The binder covered a surface of the AraC effector-binding domain-containing protein from Bacteroidales where helices met strands and the loops beside them. This surface mixed aromatic and aliphatic side chains with glycines and a few acidic residues. All structures and binding outcomes described here came from computational prediction, and none was measured.

Target sequence: MKINSTEIKNLEQIKTIAISHTGDYSGIGNVFEKLAAWAGANNLWEASPKMAGVYHDDPMNTPVEKLRSEACLEDLSGIEPENGMKRYTISGGKYYVMQVEVTMGEYDEAWKKVYVDINEKGYECDSRDHYELYLSCAGDVQDPNAPWVVELRIPLK

Starting binder sequence: RELSEKEQARIVIIAPLSFRSRAADSDLKVARATWEVEEEDGELSLRIRFYDKDGNLVDETVIPLR

Modelled complex:
């Protein structure tokens, strides 16, 4: 895992179409598969929409089967959601933003690091959305070992 | 039309997340994945193949991209 930057930013909200996931957060990829197929079928990729994973619950305090998350695709067109999808707005405002380069096995390490950083710096999280924003690939997108560039976005009071 | 490198990168971001989810499922025993974008008759698809630690194909998914 590589940390590219840490910074406090005021971010704009993101209006999305989302599919909710209940259960272990590692399972969100199956939900992203459904969202991606829908986006492809509706020619949504040409506008380069953002994609994000929103995590509502602390795994230390919530039974795994009750963990809630959202797979989110930025809504740039105003398209109507289909069955099983909903409109979901990721709130704007003040965020701690850590940009990382991660491989598949390094996501948990990255999330632990961002919360350790926030605690060590004496910042306080607020109740808005904690999310990861997927930016790019830092290598060949066909290489399963290529690192992925992601922002971990944690809301601050 | 041909997708730009930026567009292609956004489309294939799903594969690493899908791999993470399959690797976490103890019933599937997925240890490795490969993926590729396929084009046939102007239709694009993302093909993801999942393998166990011994190299056996244990799951496969095809996601239409257009």
């Amino acid at each position: 895992m590589k940390i590219n930057s840490t910074e406090i930013k005021n971010l704009e909200q993101i209006k999305t179409i989302a599919i909710s996931h209940t259960g272990d957060y590692s399972g969100i990829g199956n939900v992203f598969e459904k969202l991606a197929a829908w986006a492809g079928a509706n020619n949504l990729w040409e506008a380069s929409p953002k994609m994000a994973g929103v995590y509502h619950d602390d795994p230390m305090n919530t039974p795994v089967e009750k963990l809630r998350s959202e797979a989110c695709l930025e809504d740039l067109s105003g398209i109507e959601p289909e069955n099983g999808m909903k409109r979901y707005t990721i709130s704007g405002g003040k965020y701690y933003v850590m940009q990382v380069e991660v491989t598949m096995g390094e996501y948990d390490e990255a999330w632990k690091k961002v919360y350790v950083d926030i605690n060590e710096k004496g910042y306080e999280c607020d109740s808005r959305d904690h999310y990861e924003l997927y930016l790019s690939c830092a290598g060949d997108v066909q290489d399963p070992n290529a690192p992925w560039v992601v922002e971990l976005r944690i809301p601050l009071k | 039309r041909e997708l730009s490198e930026k567009e292609q990168a956004r489309i294939v971001i799903i594969a690493p997340l899908s791999f993470r989810s399959r690797a976490a499922d103890s019933d599937l025993k997925v240890a490795r994945a490969t993926w590729e974008v396929e084009e046939e008759d102007g239709e694009l698809s993302l093909r993801i193949r999942f393998y166990d630690k011994d190299g056996n194909l244990v799951d496969e998914t095809v996601i239409p991209l257009r």

The starting design, a minibinder of 66 residues, met the target mainly through its first helix, with further contacts from its first and third strands. Each mutant was made by editing the incumbent, meaning the best binder so far.

The first mutant had tryptophan in place of Glu7 and tyrosine in place of Ile14, Ser21 and Ile63. In the helix, Glu7 had grazed target Trp45, Ile14 had rested on target Phe32 and Met51, and Ser21 had lain against target Gly27 and Gly29. Ile63, in the third strand, had covered target Ala36 and Ala37. The predicted outcome for engagement of the target was a large loss. No reliable pose emerged. Crowding by the new rings was plausible, but no single edit could be blamed.

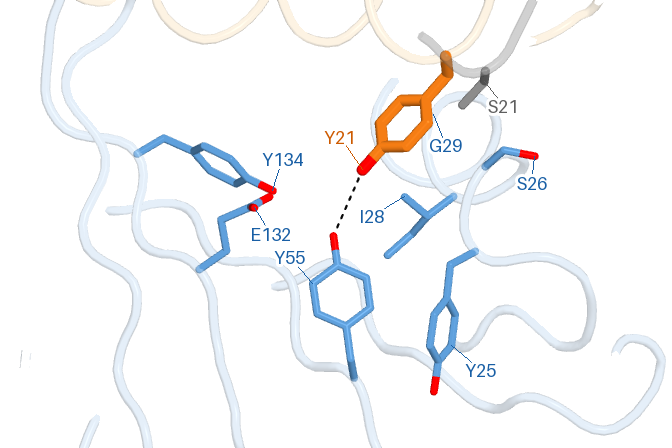
Tyrosine in place of Ser21 near target Ser26, Ile28 and Gly29, with the old side chain gray, the new one orange and target residues blue. In every panel, a dashed line is a polar contact in that particular model; a bond that most other predictions lack is treated as absent in the text.

Next came tyrosine in place of Leu17, serine in place of Arg22, methionine in place of Trp35 and alanine in place of Arg66. In the helix, Leu17 had touched target Phe32 and Tyr134, and Arg22 had bonded to target Asn30 and Glu33. On the strands, Trp35 had met target Val141 and Pro144, and Arg66 had brushed target Gly40. Binding was expected to fall sharply relative to the incumbent. The binder shifted, Tyr17 hydrogen-bonded to the backbone of target Met51, and Ser22 held no lasting contact. Losing the salt bridge to target Glu33 may have contributed.

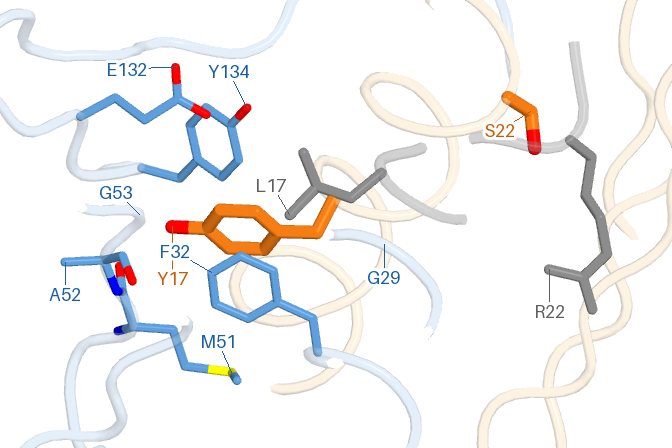
Tyrosine in place of Leu17 and serine in place of Arg22, with target Phe32, Met51 and Tyr134.

Another mutant carried serine in place of Arg10, tyrosine in place of Ile13, tryptophan in place of Ile63 and glutamine in place of Leu65. From the helix, Arg10 had hydrogen-bonded to the backbone of target Pro49, and Ile13 had leaned on target Tyr134 and Trp148. Ile63 had covered target Ala36 and Ala37, while Leu65 had scarcely reached target Trp45. In silico, these edits lowered affinity greatly. The binder could not be placed with confidence, which left the cause open.

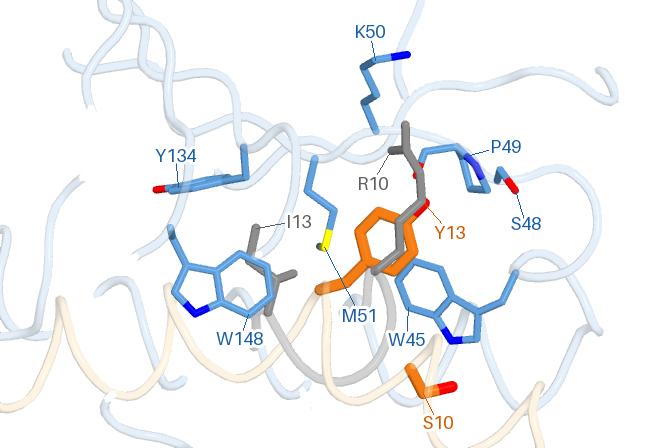
Tyrosine in place of Ile13 and serine in place of Arg10, with target Pro49, Tyr134 and Trp148.

Tyrosine in place of Arg22, the partner of target Asn30 and Glu33, was paired with valine in place of Arg66, which had only skimmed the target. The computed outcome was a large loss, with no dependable pose. Tyrosine cannot supply a positive charge, so the missing salt bridge was again a suspect, although both mutants lacking Arg22 had also changed Arg66.

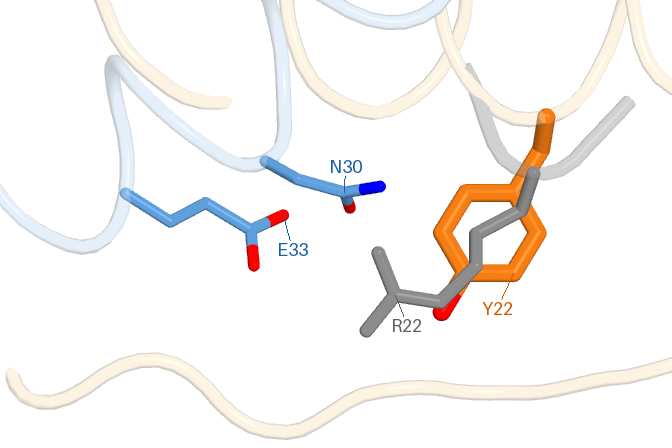
Tyrosine in place of Arg22, with target Asn30 and Glu33.

Tryptophan in place of Ile14 was combined with methionine in place of Ser21. The isoleucine had sat among target Phe32, Ala36 and Met51, and the serine had hydrogen-bonded to the backbone of target Ser26 and Gly29. Binding was expected to drop far below the incumbent's. The pose was uncertain, and either larger side chain might have held the binder's helix off the surface.

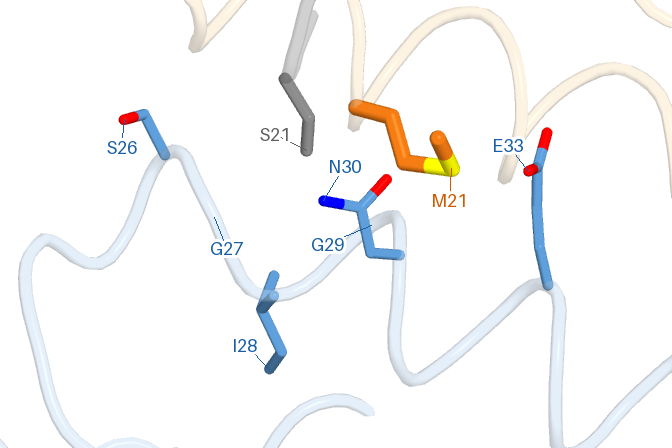
Methionine in place of Ser21, with target Ser26, Gly27 and Gly29.

The following mutant had glutamine in place of Pro16 and alanine in place of Ser21. The proline had hardly reached target Met104, while the serine had bonded to the target backbone around Gly29. In silico, the pair raised affinity, and this mutant became the incumbent. Gln16 lay against target Trp148, and Ala21 stayed on target Gly27 and Gly29 without the serine's hydrogen bonds. Both new residues favor helices more than those they replaced, so a steadier helix may have helped, though their contributions were not separated.

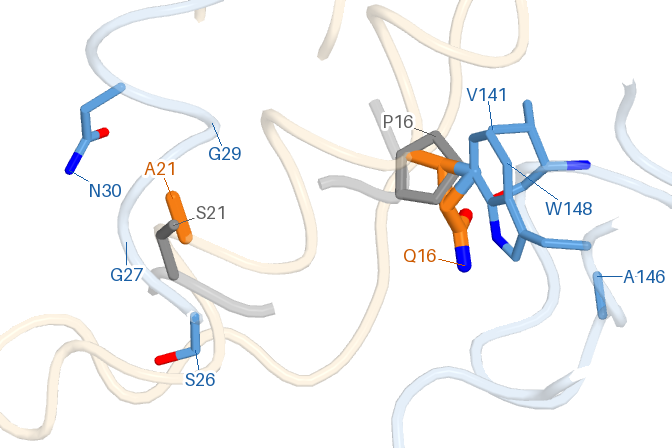
Alanine in place of Ser21 and glutamine in place of Pro16, with target Gly27, Gly29 and Trp148.

Valine in place of Arg20 changed a helix residue that had touched target Ser26, Met104 and Tyr107. The predicted outcome for engagement was a loss. Valine kept the first two contacts but missed Tyr107, and binder Phe19 left target Met104. The short, branched side chain probably lacked the necessary reach.

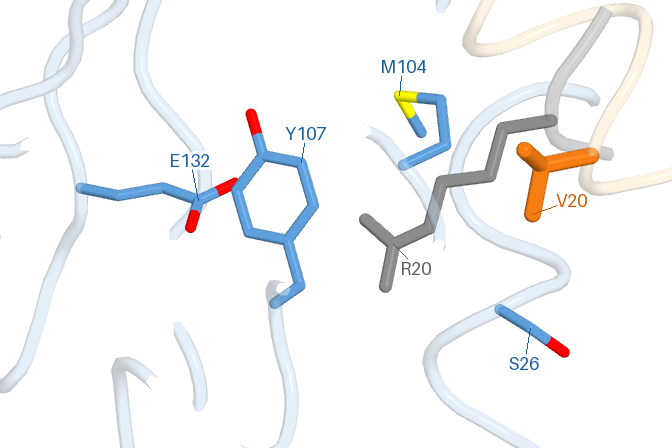
Valine in place of Arg20, with target Ser26, Met104 and Tyr107.

Lysine in place of Arg20 put a different positive side chain beside the same three target residues. Binding was expected to decrease steeply. Lysine also retained target Ser26 and Met104 but lost Tyr107. Charge alone thus seemed insufficient, perhaps because arginine's flat guanidinium group suits an aromatic ring better than an amine does.

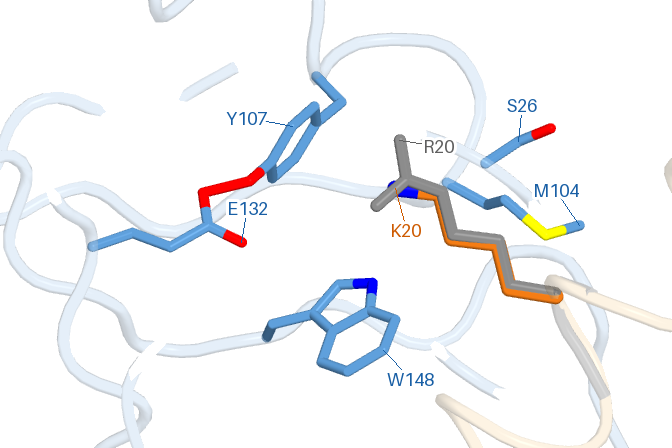
Lysine in place of Arg20, with target Met104, Tyr107 and Glu132.

Arginine in place of Thr61 altered a third-strand residue that had hydrogen-bonded to target Glu33. In silico, affinity stayed about level, and the edit was not kept. Arg61 formed a salt bridge with the same glutamate, apparently trading one polar contact for another of similar worth.

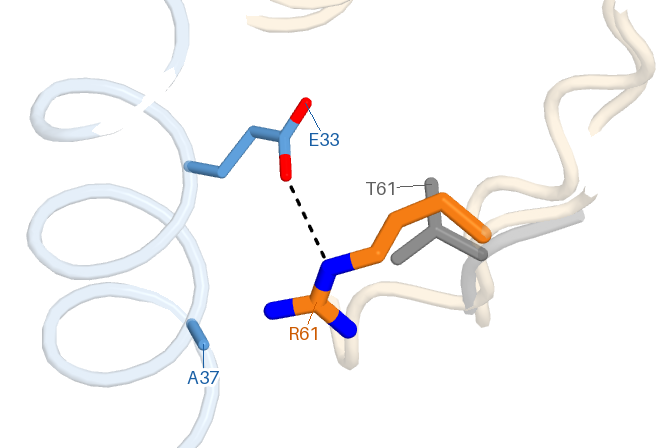
Arginine in place of Thr61, with target Glu33 and Ala37.

Leucine in place of Arg20 put a hydrophobic side chain where arginine had met target Ser26, Met104 and Tyr107. The modelled outcome was a large loss. The Tyr107 contact vanished again, and a new backbone hydrogen bond between binder Arg66 and target Trp45 did not compensate. The missing tyrosine contact plausibly linked all three replacements, though it did not explain why valine cost least.

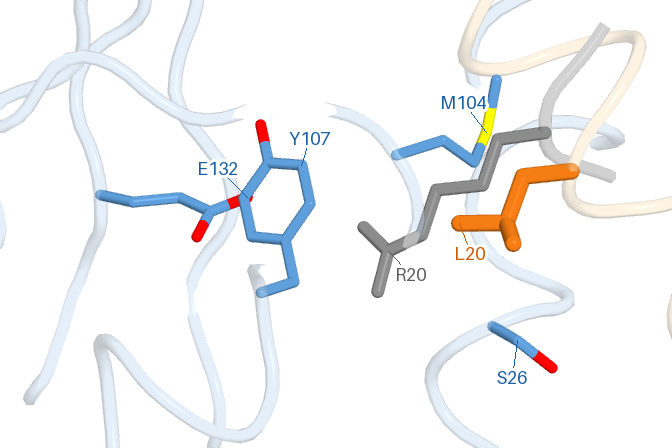
Leucine in place of Arg20, with target Ser26, Met104 and Tyr107.

A broader mutant had tyrosine in place of Gln16, valine in place of Arg20, arginine in place of Thr61 and glutamate in place of Leu65. The old residues had touched, respectively, target Trp148, Tyr107, Glu33 and, faintly, Trp45. Binding was expected to decrease greatly, and no trustworthy pose was found. Val20 had been unfavorable alone and Arg61 neutral, so Tyr16 or Glu65 may have added to the cost.

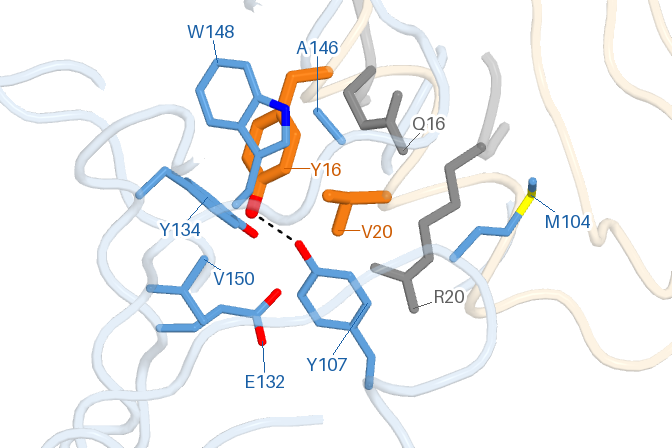
Tyrosine in place of Gln16 and valine in place of Arg20, with target Met104, Tyr107 and Trp148.

Methionine in place of Arg10 followed. In the incumbent, this arginine had lain on target Trp45 and Met51 and hydrogen-bonded to the backbone of target Pro49. In silico, the edit raised affinity, and it was carried forward. Met10 kept both nonpolar contacts without the hydrogen bond, while binder Val12 gained target Trp148 and binder Arg22 regained its bond to target Asn30. A flexible, uncharged side chain probably suited this hydrophobic patch, where arginine would have had to shed water.

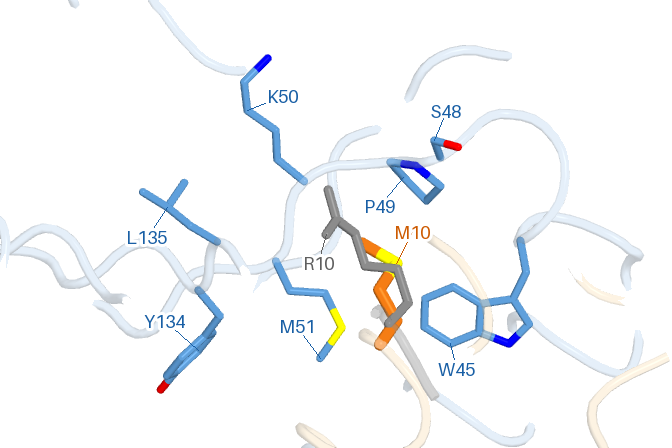
Methionine in place of Arg10, with target Trp45, Pro49 and Met51.

Methionine in place of Ile14 came with tyrosine in place of Ala33. By then the isoleucine rested on target Ala36 and Trp45, while the alanine, in the first strand, just grazed target Pro144. The predicted outcome was a loss. Met14 reached target Phe32, Glu33, Ala36 and Met51, and Tyr33 met target Pro144 and the backbone of Val141. However, binder Val12 and Ile13 both left target Trp148, suggesting that the new contacts came at the expense of the helix's seating.

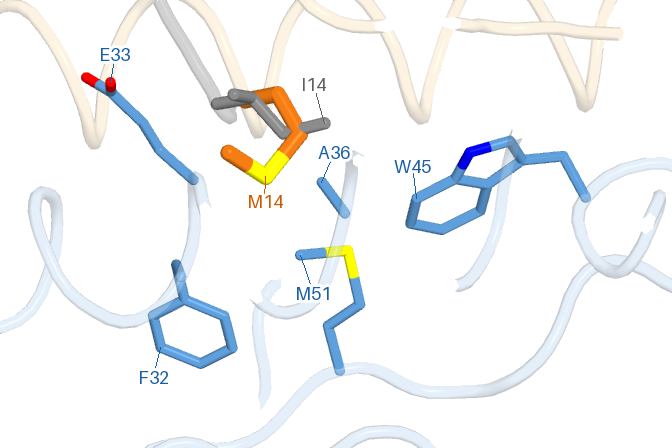
Methionine in place of Ile14, with target Phe32, Ala36 and Met51.

The next mutant had threonine in place of Lys6, lysine in place of Glu7, methionine in place of Gln16 and arginine in place of Ala21. These helix residues had touched, in order, target Ser48, Trp45, Trp148 and the pair Gly27 and Gly29. Binding was expected to fall far below the incumbent's, and the pose was unresolved. Like tyrosine and methionine earlier, arginine may have been too large for position 21, although none was tested alone.

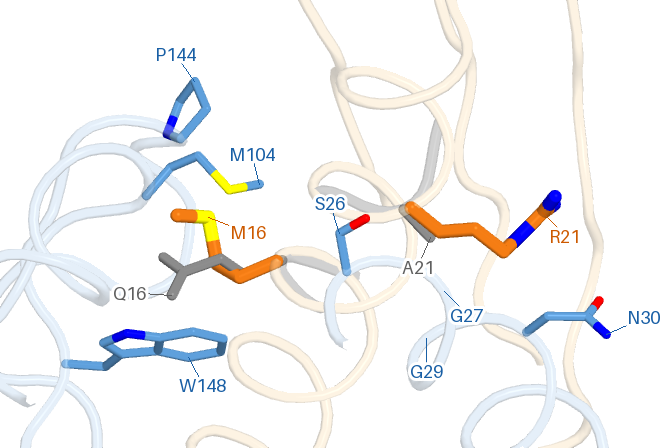
Methionine in place of Gln16 and arginine in place of Ala21, with target Gly27, Gly29 and Trp148.

On the strands, phenylalanine in place of Trp35 accompanied leucine in place of Pro64. The tryptophan had rested on target Pro144 and the proline on target Ala37. In silico, affinity dropped sharply. Phe35 moved to target Val141 and Leu64 to target Gly40 and Ala41, while binder Val12 and Ile13 lost target Trp148. Changes on the strands seemed to have disturbed the helix's fit.

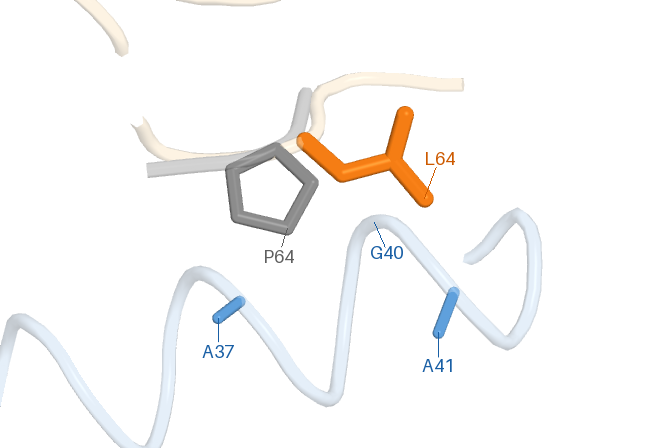
Leucine in place of Pro64, with target Ala37, Gly40 and Ala41.

Leucine in place of Pro64 was then paired with methionine in place of Ile14, changing residues that had touched target Ala37 and Ala36, respectively. The computed outcome was a large loss. Both new side chains repeated their earlier contacts, and binder Gln16 lost a hydrogen bond to the backbone of target Ala146. Leu64, shared with the preceding mutant, was the likelier cause, perhaps because proline had held the strand's shape.

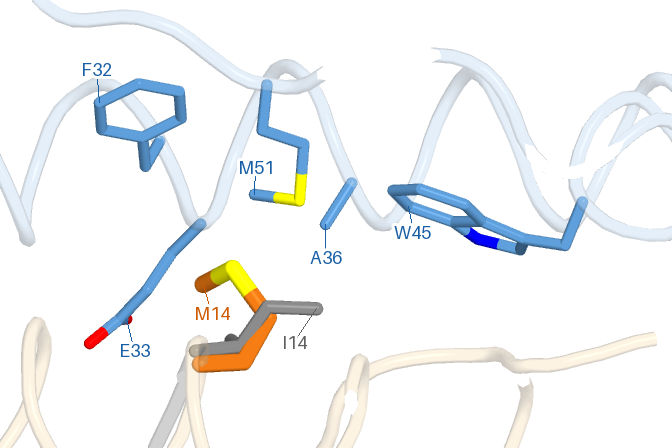
Methionine in place of Ile14, with target Phe32, Glu33 and Trp45.

Leucine in place of Ala33 was tried alone, at the position that had grazed target Pro144. Binding was expected to decrease greatly. Leu33 pressed on that proline, but binder Glu7, Gln16 and Arg20 lost contacts with target Trp45, Ala146 and Ser26, respectively. Extra bulk here may have tilted the binder. As in the Tyr33 mutant, a new salt bridge from binder Arg20 to target Glu132 was not enough to offset the cost.

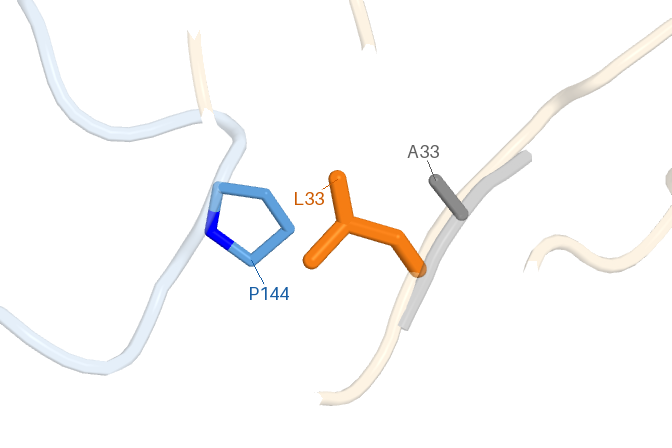
Leucine in place of Ala33, with target Pro144.

Another mutant combined glycine in place of Lys6, methionine in place of Ile14, valine in place of Ala23 and histidine in place of Trp35. Lys6 had touched target Ser48, Ile14 target Ala36 and Trp45, and Trp35 target Pro144, while Ala23 in the helix had only brushed target Met104. In silico, affinity rose, and this mutant became the incumbent. The Gly6 backbone hydrogen-bonded to target Ser48, Met14 spanned target Phe32, Glu33, Ala36 and Met51, Val23 settled on target Met104, and His35 met target Val141. Fuller hydrophobic packing may have helped, but no edit was isolated, and Met14 had made the same contacts in two unfavorable mutants.

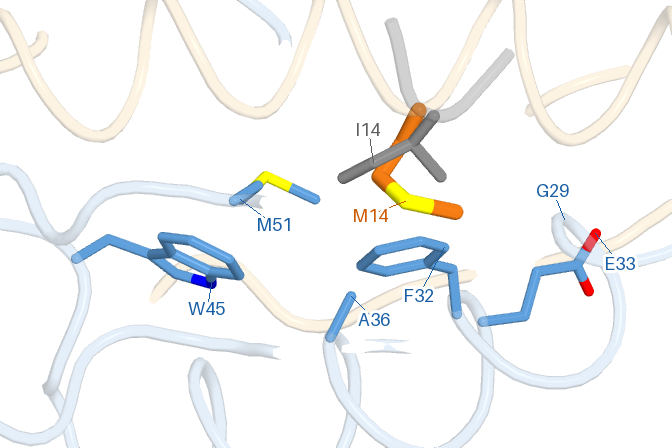
Methionine in place of Ile14, with target Phe32, Glu33, Ala36 and Met51.

That incumbent was the best design overall, with a confidently modelled interface and predicted binding far better than at the start. It carried Gly6, Met10, Met14, Gln16, Ala21, Val23 and His35.

Final binder sequence: RELSEGEQAMIVIMAQLSFRARVADSDLKVARATHEVEEEDGELSLRIRFYDKDGNLVDETVIPLR

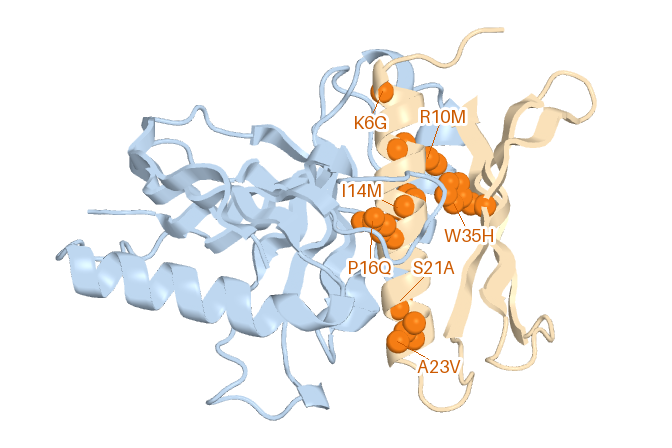
The whole final complex, with the target pale blue, the binder pale orange and side chains that differ from the start as orange spheres.

Taken together, the predictions favored a binder helix with a largely hydrophobic face: Met10 on target Trp45, and Ile13, Met14 and Leu17 across target Phe32, Met51 and Tyr134. Beside them, binder Gln16 lay on target Trp148, and binder Phe19 and Val23 on target Met104. Single edits gave the firmest lessons, favoring methionine over arginine at position 10 and arginine at position 20, where it reached target Tyr107. Combined edits suggested a small residue at position 21 against the target's glycines, and arginine at position 22 to join binder Ser18 and Thr61 in polar contacts with target Glu33. The predictions disfavored replacing Arg20, even with lysine, and enlarging Ala33. Less certainly, they also disfavored bulk at position 21, removal of Arg22 and leucine in place of Pro64.